A phenylalanine on a loop near the start of the chain marks one side of the binding site on this bacterial MBL fold metallo-hydrolase, where aromatic rings lie among acidic side chains. The binder is a 63-residue miniprotein. All complexes described here are modelled, and all outcomes are predicted from them rather than measured.

Target sequence: MLNGLRPTRGEPLPFADTIHMRSFTLANGFVVYAAPGAEGAAAPAQYLNHWHEAGFGTGFADAPLHIHADDAKWVERPVTTFSGRQTVDDDFELIPIPGHTPGATAFLWNGYLFTGDSIILDGDEWRAAVLGDSDRAAYIDSLELLKTVEFDVLVPWASSADGPWHSDAADRVARLDAIIERLRRGEDR

Starting binder: MLTEKEKEEVMELIAEHVEIFREKHPGASDADVYIVGMDLSHSVKKPDPKKAIREKIEEVKKV

Structure prediction before any mutation:
Amino acid sequence: MLNGLRPTRGEPLPFADTIHMRSFTLANGFVVYAAPGAEGAAAPAQYLNHWHEAGFGTGFADAPLHIHADDAKWVERPVTTFSGRQTVDDDFELIPIPGHTPGATAFLWNGYLFTGDSIILDGDEWRAAVLGDSDRAAYIDSLELLKTVEFDVLVPWASSADGPWHSDAADRVARLDAIIERLRRGEDR
Amino acid sequence: MLTEKEKEEVMELIAEHVEIFREKHPGASDADVYIVGMDLSHSVKKPDPKKAIREKIEEVKKV
Repeated sequence: MLNGLRPTRGEPLPFADTIHMRSFTLANGFVVYAAPGAEGAAAPAQYLNHWHEAGFGTGFADAPLHIHADDAKWVERPVTTFSGRQTVDDDFELIPIPGHTPGATAFLWNGYLFTGDSIILDGDEWRAAVLGDSDRAAYIDSLELLKTVEFDVLVPWASSADGPWHSDAADRVARLDAIIERLRRGEDR
Repeated sequence: MLTEKEKEEVMELIAEHVEIFREKHPGASDADVYIVGMDLSHSVKKPDPKKAIREKIEEVKKV
């Protein structure tokens, strides 16, 4: 199921010690996400889902750091930017999913969908994270787009400390519809 | 651009707010608390992040 992923758990944030954030080293050598204190070895690239990952005592791999152009201005270190849906090396797809932040981007690789904070795990539940400056309408459109993406496993940045860090996606359309309905009702999760 | 000390001070203020939020909202899940804290982290984009968070702390005390 999780072939090709090696998780590195970050140090807890002071305000969120019951939530774990992780970075992942993929079998292709890429690192996905960054997390507090999660220093890494040399890698060909590190990809961030969104700008929050680059704060709060973040550890980084020794690698070029990639982020969507619309989040780049909040990252206080050199970045390589991307902006459109595209595939890197024929197998690592960048799928912009604006909403949580303007540059939020999912990554699809080997049946894993890395959603950052656009979908988090609250125990075994898939939840959104709508913030005060999030774009709710864009968030909903992005979740509708994700219903068209085939993937086997959800791998968010943040998950409950007492729950799994990944989730089987067999019922992905129903789970995404549930989030979309809550967001349309004005809920933030 | 915040110094490392200023970033630490911002994190402590966020944690203080979250503590009060939990007290005021005992039914909030750990994900709810995480979202509140992450939302406050956007205060780093404001001219005076610590003042912005201190004002939020006073607001949550009133609720």

The binder's first helix rests against that residue, target Phe15, while its second runs from target Thr18 past Asp117 to Trp51 and Asp133. Each candidate is made from, and compared with, the best design so far, called the parent.

With glutamate in place of Asp30, early in the second helix, predicted affinity is lower. The longer side chain keeps the hydrogen bond to target Thr18 and reaches Ile19, but it also approaches target Asp17, where like charges probably repel. The starting design remains the parent.

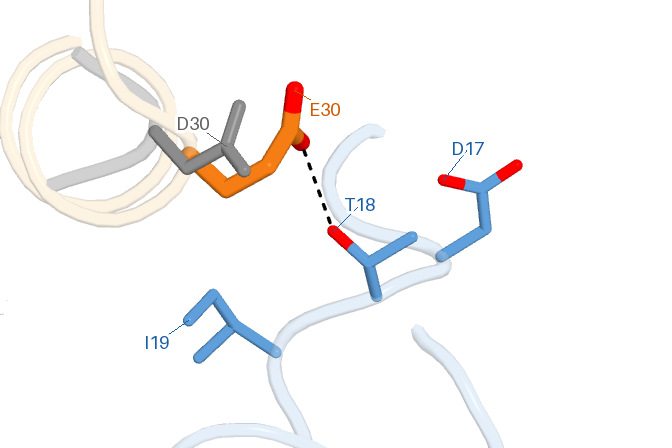
Glutamate (orange) in place of Asp30 (gray), with target Asp17, Thr18 and Ile19 in blue. In every panel, a dashed line is a polar contact in that particular model; some don't hold up in repeat predictions, and the text doesn't count them.

Histidine in place of Tyr34, tyrosine in place of Ser41 and serine in place of His42, all in the second helix, are together expected to enhance affinity. His34 preserves the hydrogen bond to target Asp117. Whereas Ser41 meets only target Phe56, Tyr41 also lies against Trp51, His52 and Gly55 and hydrogen-bonds to the Gly55 backbone. Ser42 gives up hydrogen bonds to target His52 and Asp133. Fuller coverage of the aromatic patch may outweigh that loss, although no replacement is tested alone. This candidate becomes the parent.

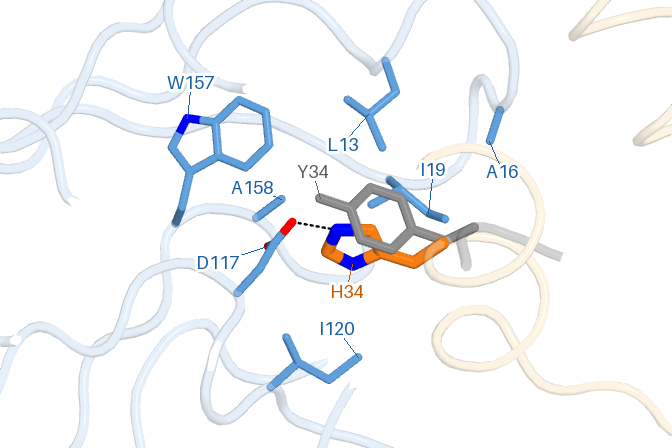
Histidine in place of Tyr34, near target Ile19, Asp117, Ile120 and Ala158.

A candidate with serine in place of Met1, threonine in place of Val33 and leucine in place of Ile35 ranks lower. The binder's first residue all but leaves target Glu76, and position 33 loses its nonpolar contact with target Ile19. Leu35 stays on target Ala129 but trades Ile120 for Leu131 and Arg189. The lost packing may explain the decline.

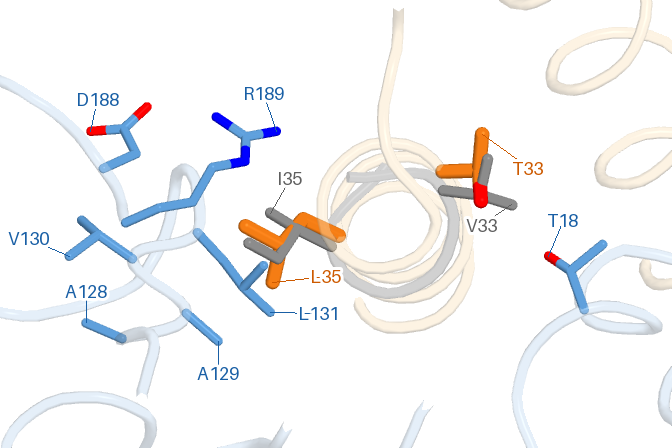
Leucine in place of Ile35 and threonine in place of Val33, with target Thr18, Ala129, Leu131 and Arg189.

Leucine in place of Ile14, valine in place of Ala31 and isoleucine in place of Tyr41 send computed binding sharply down. Leu14 still meets target Phe15, and Val31 adds target Ile120. Ile41, however, retains only target Phe56, having neither a ring to spread across the patch nor a hydroxyl for Gly55. This is a plausible cause, though the binder also loses its contacts with target Glu76.

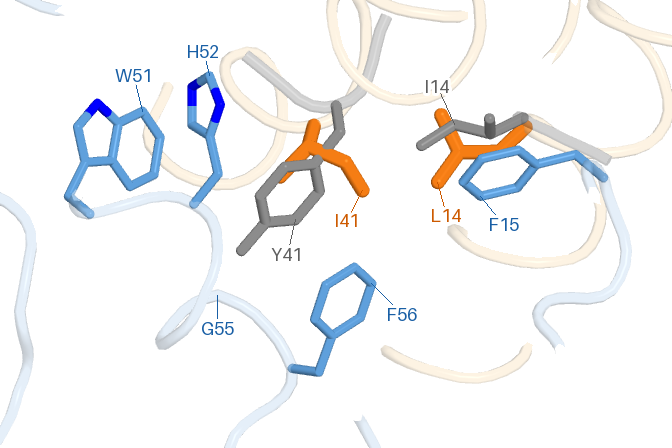
Isoleucine in place of Tyr41 and leucine in place of Ile14, with target Phe15, Trp51, Gly55 and Phe56.

With arginine in place of Ile14, histidine in place of Ala31 and aspartate in place of His34, the candidate scores far below the parent. It cannot be placed reliably on the target, so its contacts are unknown. In the parent's arrangement, Arg14 would bring a charge against target Phe15 and Asp34 would face target Asp117, both potentially unfavorable.

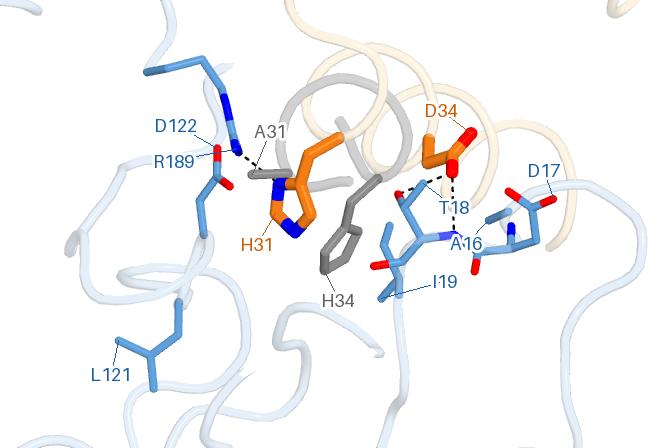
Aspartate in place of His34 and histidine in place of Ala31, with target Asp17, Ile19 and Asp122.

Asparagine in place of Lys46 leaves predicted affinity about the same. Neither side chain makes lasting contact with the target from this loop after the second helix, and the parent keeps its lysine.

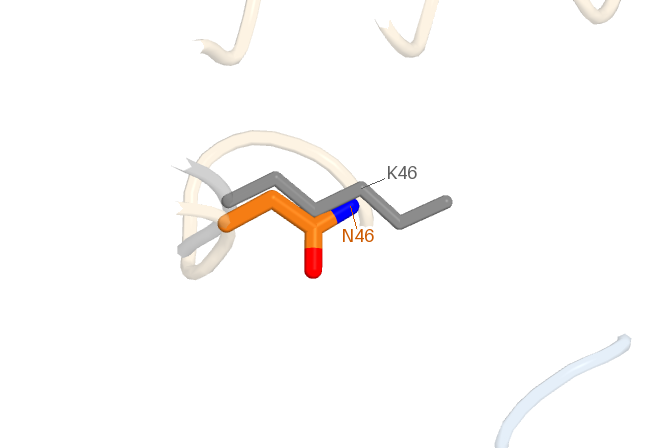
Asparagine in place of Lys46, with no target residue near enough to show.

A candidate carrying lysine in place of Glu8 ranks about level with the parent. This first-helix position does not engage the target with either charge, which probably explains the tolerance. The replacement is not retained.

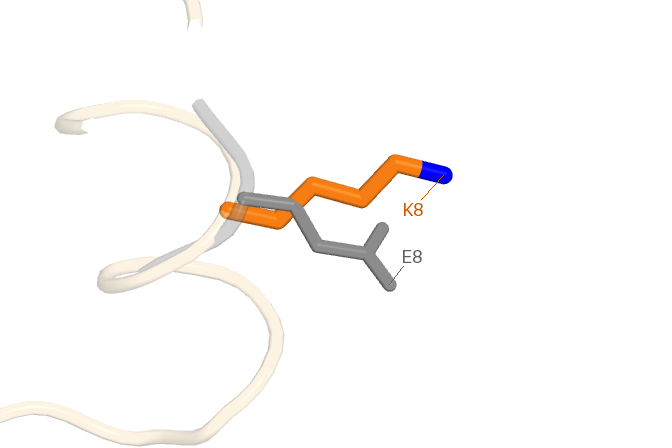
Lysine in place of Glu8, with no target residue in range.

Leucine in place of Met38, serine in place of Tyr41 and leucine in place of Lys45 are expected to reduce affinity greatly. Met38 lies among target Phe15, His52, Phe56 and Trp157, of which the branched leucine keeps only His52, while adding Leu131. Ser41 leaves the aromatic patch, and Leu45, though it reaches target Gly55 and Phe56, cannot form the salt bridge to Asp133. Any of these losses could contribute.

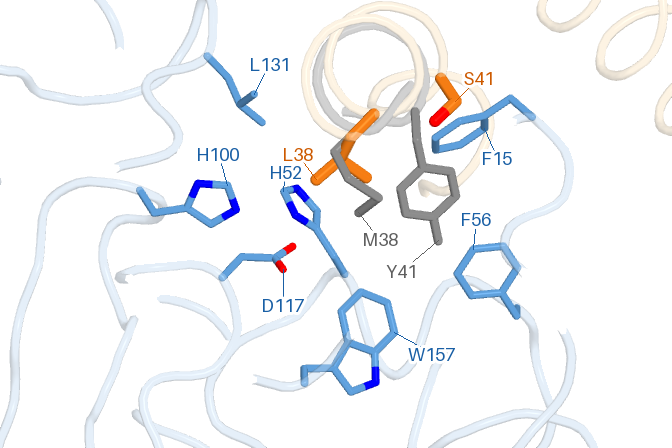
Leucine in place of Met38 and serine in place of Tyr41, with target Phe15, His52, Phe56 and Trp157.

With aspartate in place of Ile14, computed binding goes down. Both residues touch target Phe15, so the difference is probably chemical: a carboxylate sheds water at a cost that an aromatic ring does little to repay.

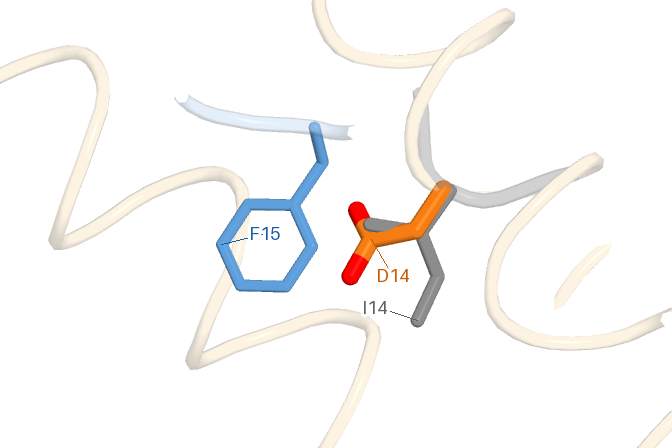
Aspartate in place of Ile14, beside target Phe15.

Isoleucine in place of Val33 makes little difference to predicted affinity. Either residue rests on target Ile19, and although binder Arg22 loses a hydrogen bond to target Thr18, no net cost is evident. Valine stays.

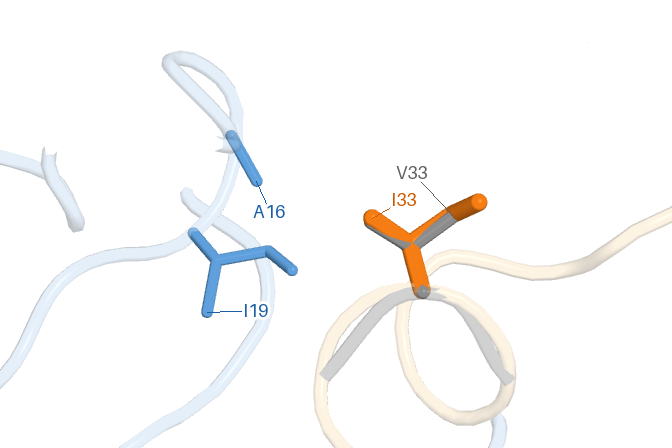
Isoleucine in place of Val33, beside target Ala16 and Ile19.

The candidate with tryptophan in place of Ala15, serine in place of Arg22 and arginine in place of His34 scores below the parent. Trp15 hydrogen-bonds to the backbone of target Pro14, and Arg34 forms a salt bridge with target Asp117. Against these gains, position 22 releases target Thr18, binder Asp30 releases target Ser160, and binder Val33 leaves target Ile19. The larger side chains may make their new contacts at their neighbors' expense.

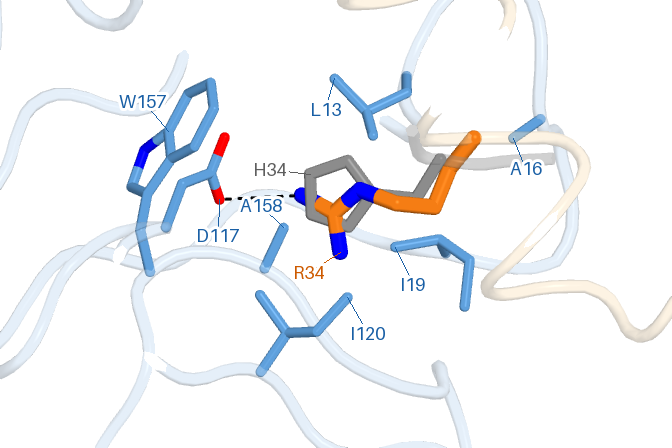
Arginine in place of His34, with target Leu13, Ile19, Asp117 and Ile120.

With glutamine in place of Asp30, phenylalanine in place of Asp32 and lysine in place of Met38, predicted affinity is much lower. The binder sits differently on the target. Gln30 lacks the hydrogen bonds to target Thr18 and Ser160, and Phe32 lacks the salt bridge to target Arg189. Lys38 pairs with target Asp117 and leaves most of the rings that surround methionine, suggesting that a charge fits poorly among them.

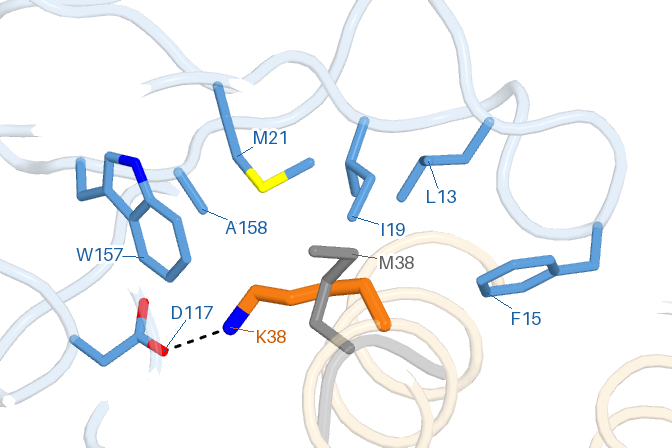
Lysine in place of Met38, with the parent laid onto the new pose, near target Ile19, Met21, Asp117 and Trp157.

Methionine in place of Asp39 is expected to reduce affinity. The aspartate lies against target Leu131 and hydrogen-bonds to the Gly132 backbone, whereas methionine only grazes both. Binder Met38 also slips from target Phe15 and Phe56, and binder Asp32 from target Arg189. A short hydrogen-bond acceptor here may help to seat the whole helix.

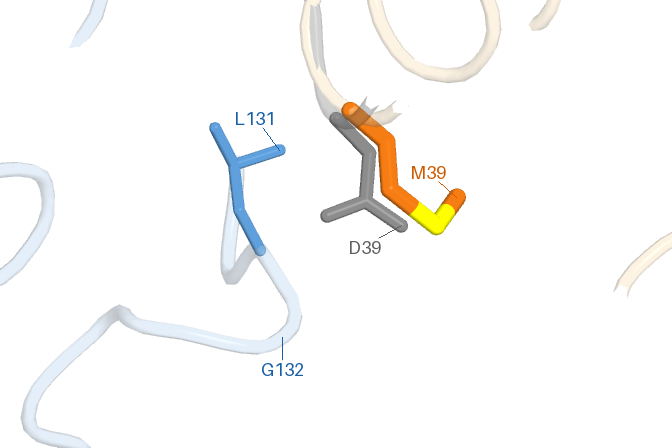
Methionine in place of Asp39, beside target Leu131 and Gly132.

Combining tryptophan in place of Met38, leucine in place of Tyr41 and histidine in place of Ser42 gives a candidate that ranks far lower. Trp38 keeps most of methionine's aromatic partners, and His42 recovers its hydrogen bonds to target His52 and Asp133. Yet Leu41 reaches only target Phe56, and binder Asp30 parts from target Ser160. The missing tyrosine, the bulk at position 38, or both may be responsible.

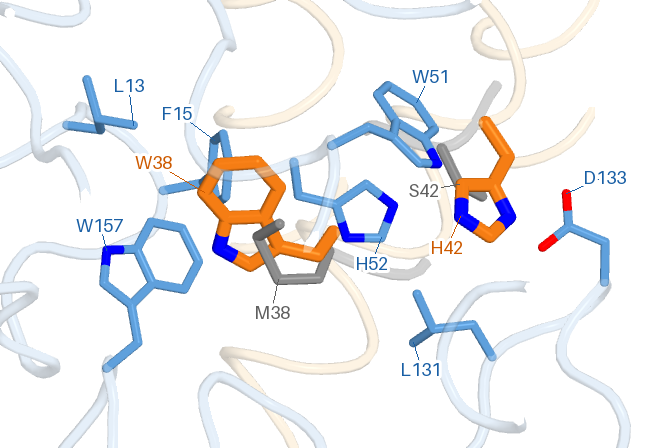
Tryptophan in place of Met38 and histidine in place of Ser42, with target Phe15, His52, Asp133 and Trp157.

With histidine in place of Arg22, alanine in place of Val33 and arginine in place of Lys45, computed binding goes down steeply. Arg45 reproduces lysine's contacts with target Trp51, Trp74 and Asp133, although binder Tyr41 comes away from Trp51. The shorter His22 and Ala33 no longer reach target Thr18 and Ile19, respectively, and binder Asp30 loses target Ser160. Loosening at both ends of the second helix could account for the drop.

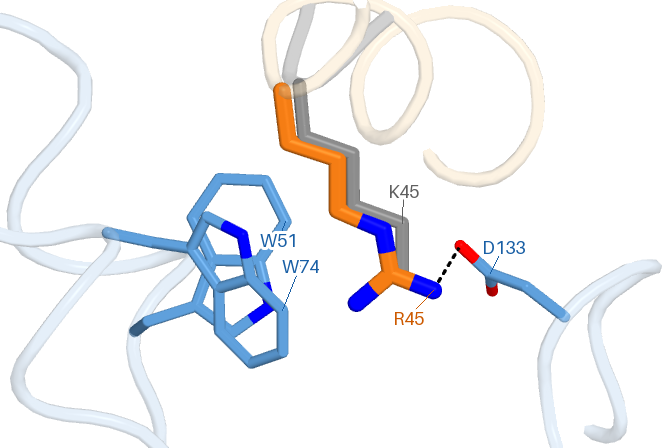
Arginine in place of Lys45, with target Trp51, Trp74 and Asp133.

With methionine in place of His25, in the loop between the first and second helices, predicted affinity is higher. Neither residue holds a stable contact with the target, and the only change is that binder Tyr41 leaves target Phe56, so the contacts do not explain the gain. The replacement is kept.

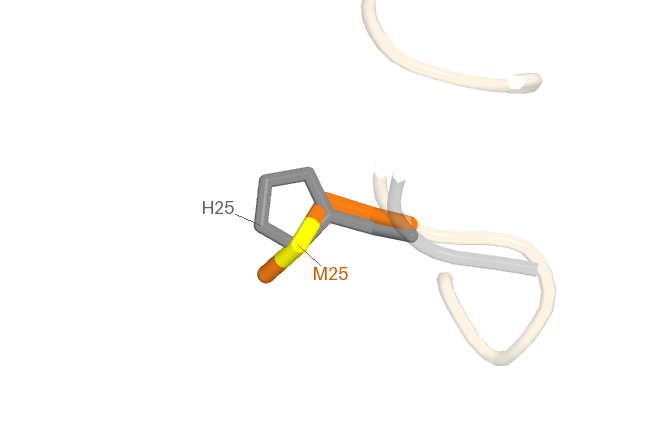
Methionine in place of His25, with no target residue close enough to show.

This candidate, carrying Met25, His34, Tyr41 and Ser42, is the best overall. It ranks far above the starting design, and its interface is predicted with confidence.

Final binder: MLTEKEKEEVMELIAEHVEIFREKMPGASDADVHIVGMDLYSSVKKPDPKKAIREKIEEVKKV

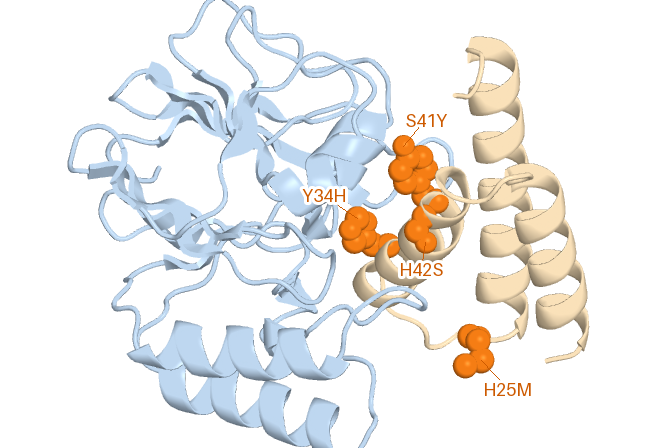
The final complex, with the target pale blue, the binder pale orange and the side chains that differ from the start as orange spheres.

The predictions favor a binder whose second helix carries most of the interface. At the target's aromatic patch they favor a flexible, nonpolar methionine at binder position 38 and a tyrosine at 41 that covers target Trp51 and His52 and bonds to the Gly55 backbone. Every candidate that gives up either ranks far lower, though always with other replacements present. The best design also has a histidine at 34 to hydrogen-bond with target Asp117, a small serine at 42, and a long cation at 45 for target Asp133.

Around this core, the models prefer short aspartates at binder positions 30 and 39, the former for target Thr18 and Ser160 and the latter for the Gly132 backbone. They favor aliphatic side chains at 14 and 33, against target Phe15 and Ile19. The clearest things to avoid are an acid against target Phe15, a longer acid near target Asp17, and loss of the bond to target Gly132. Binder positions 8 and 46 tolerate the replacements tried, while position 25 shows that a residue outside the interface can still alter predicted affinity.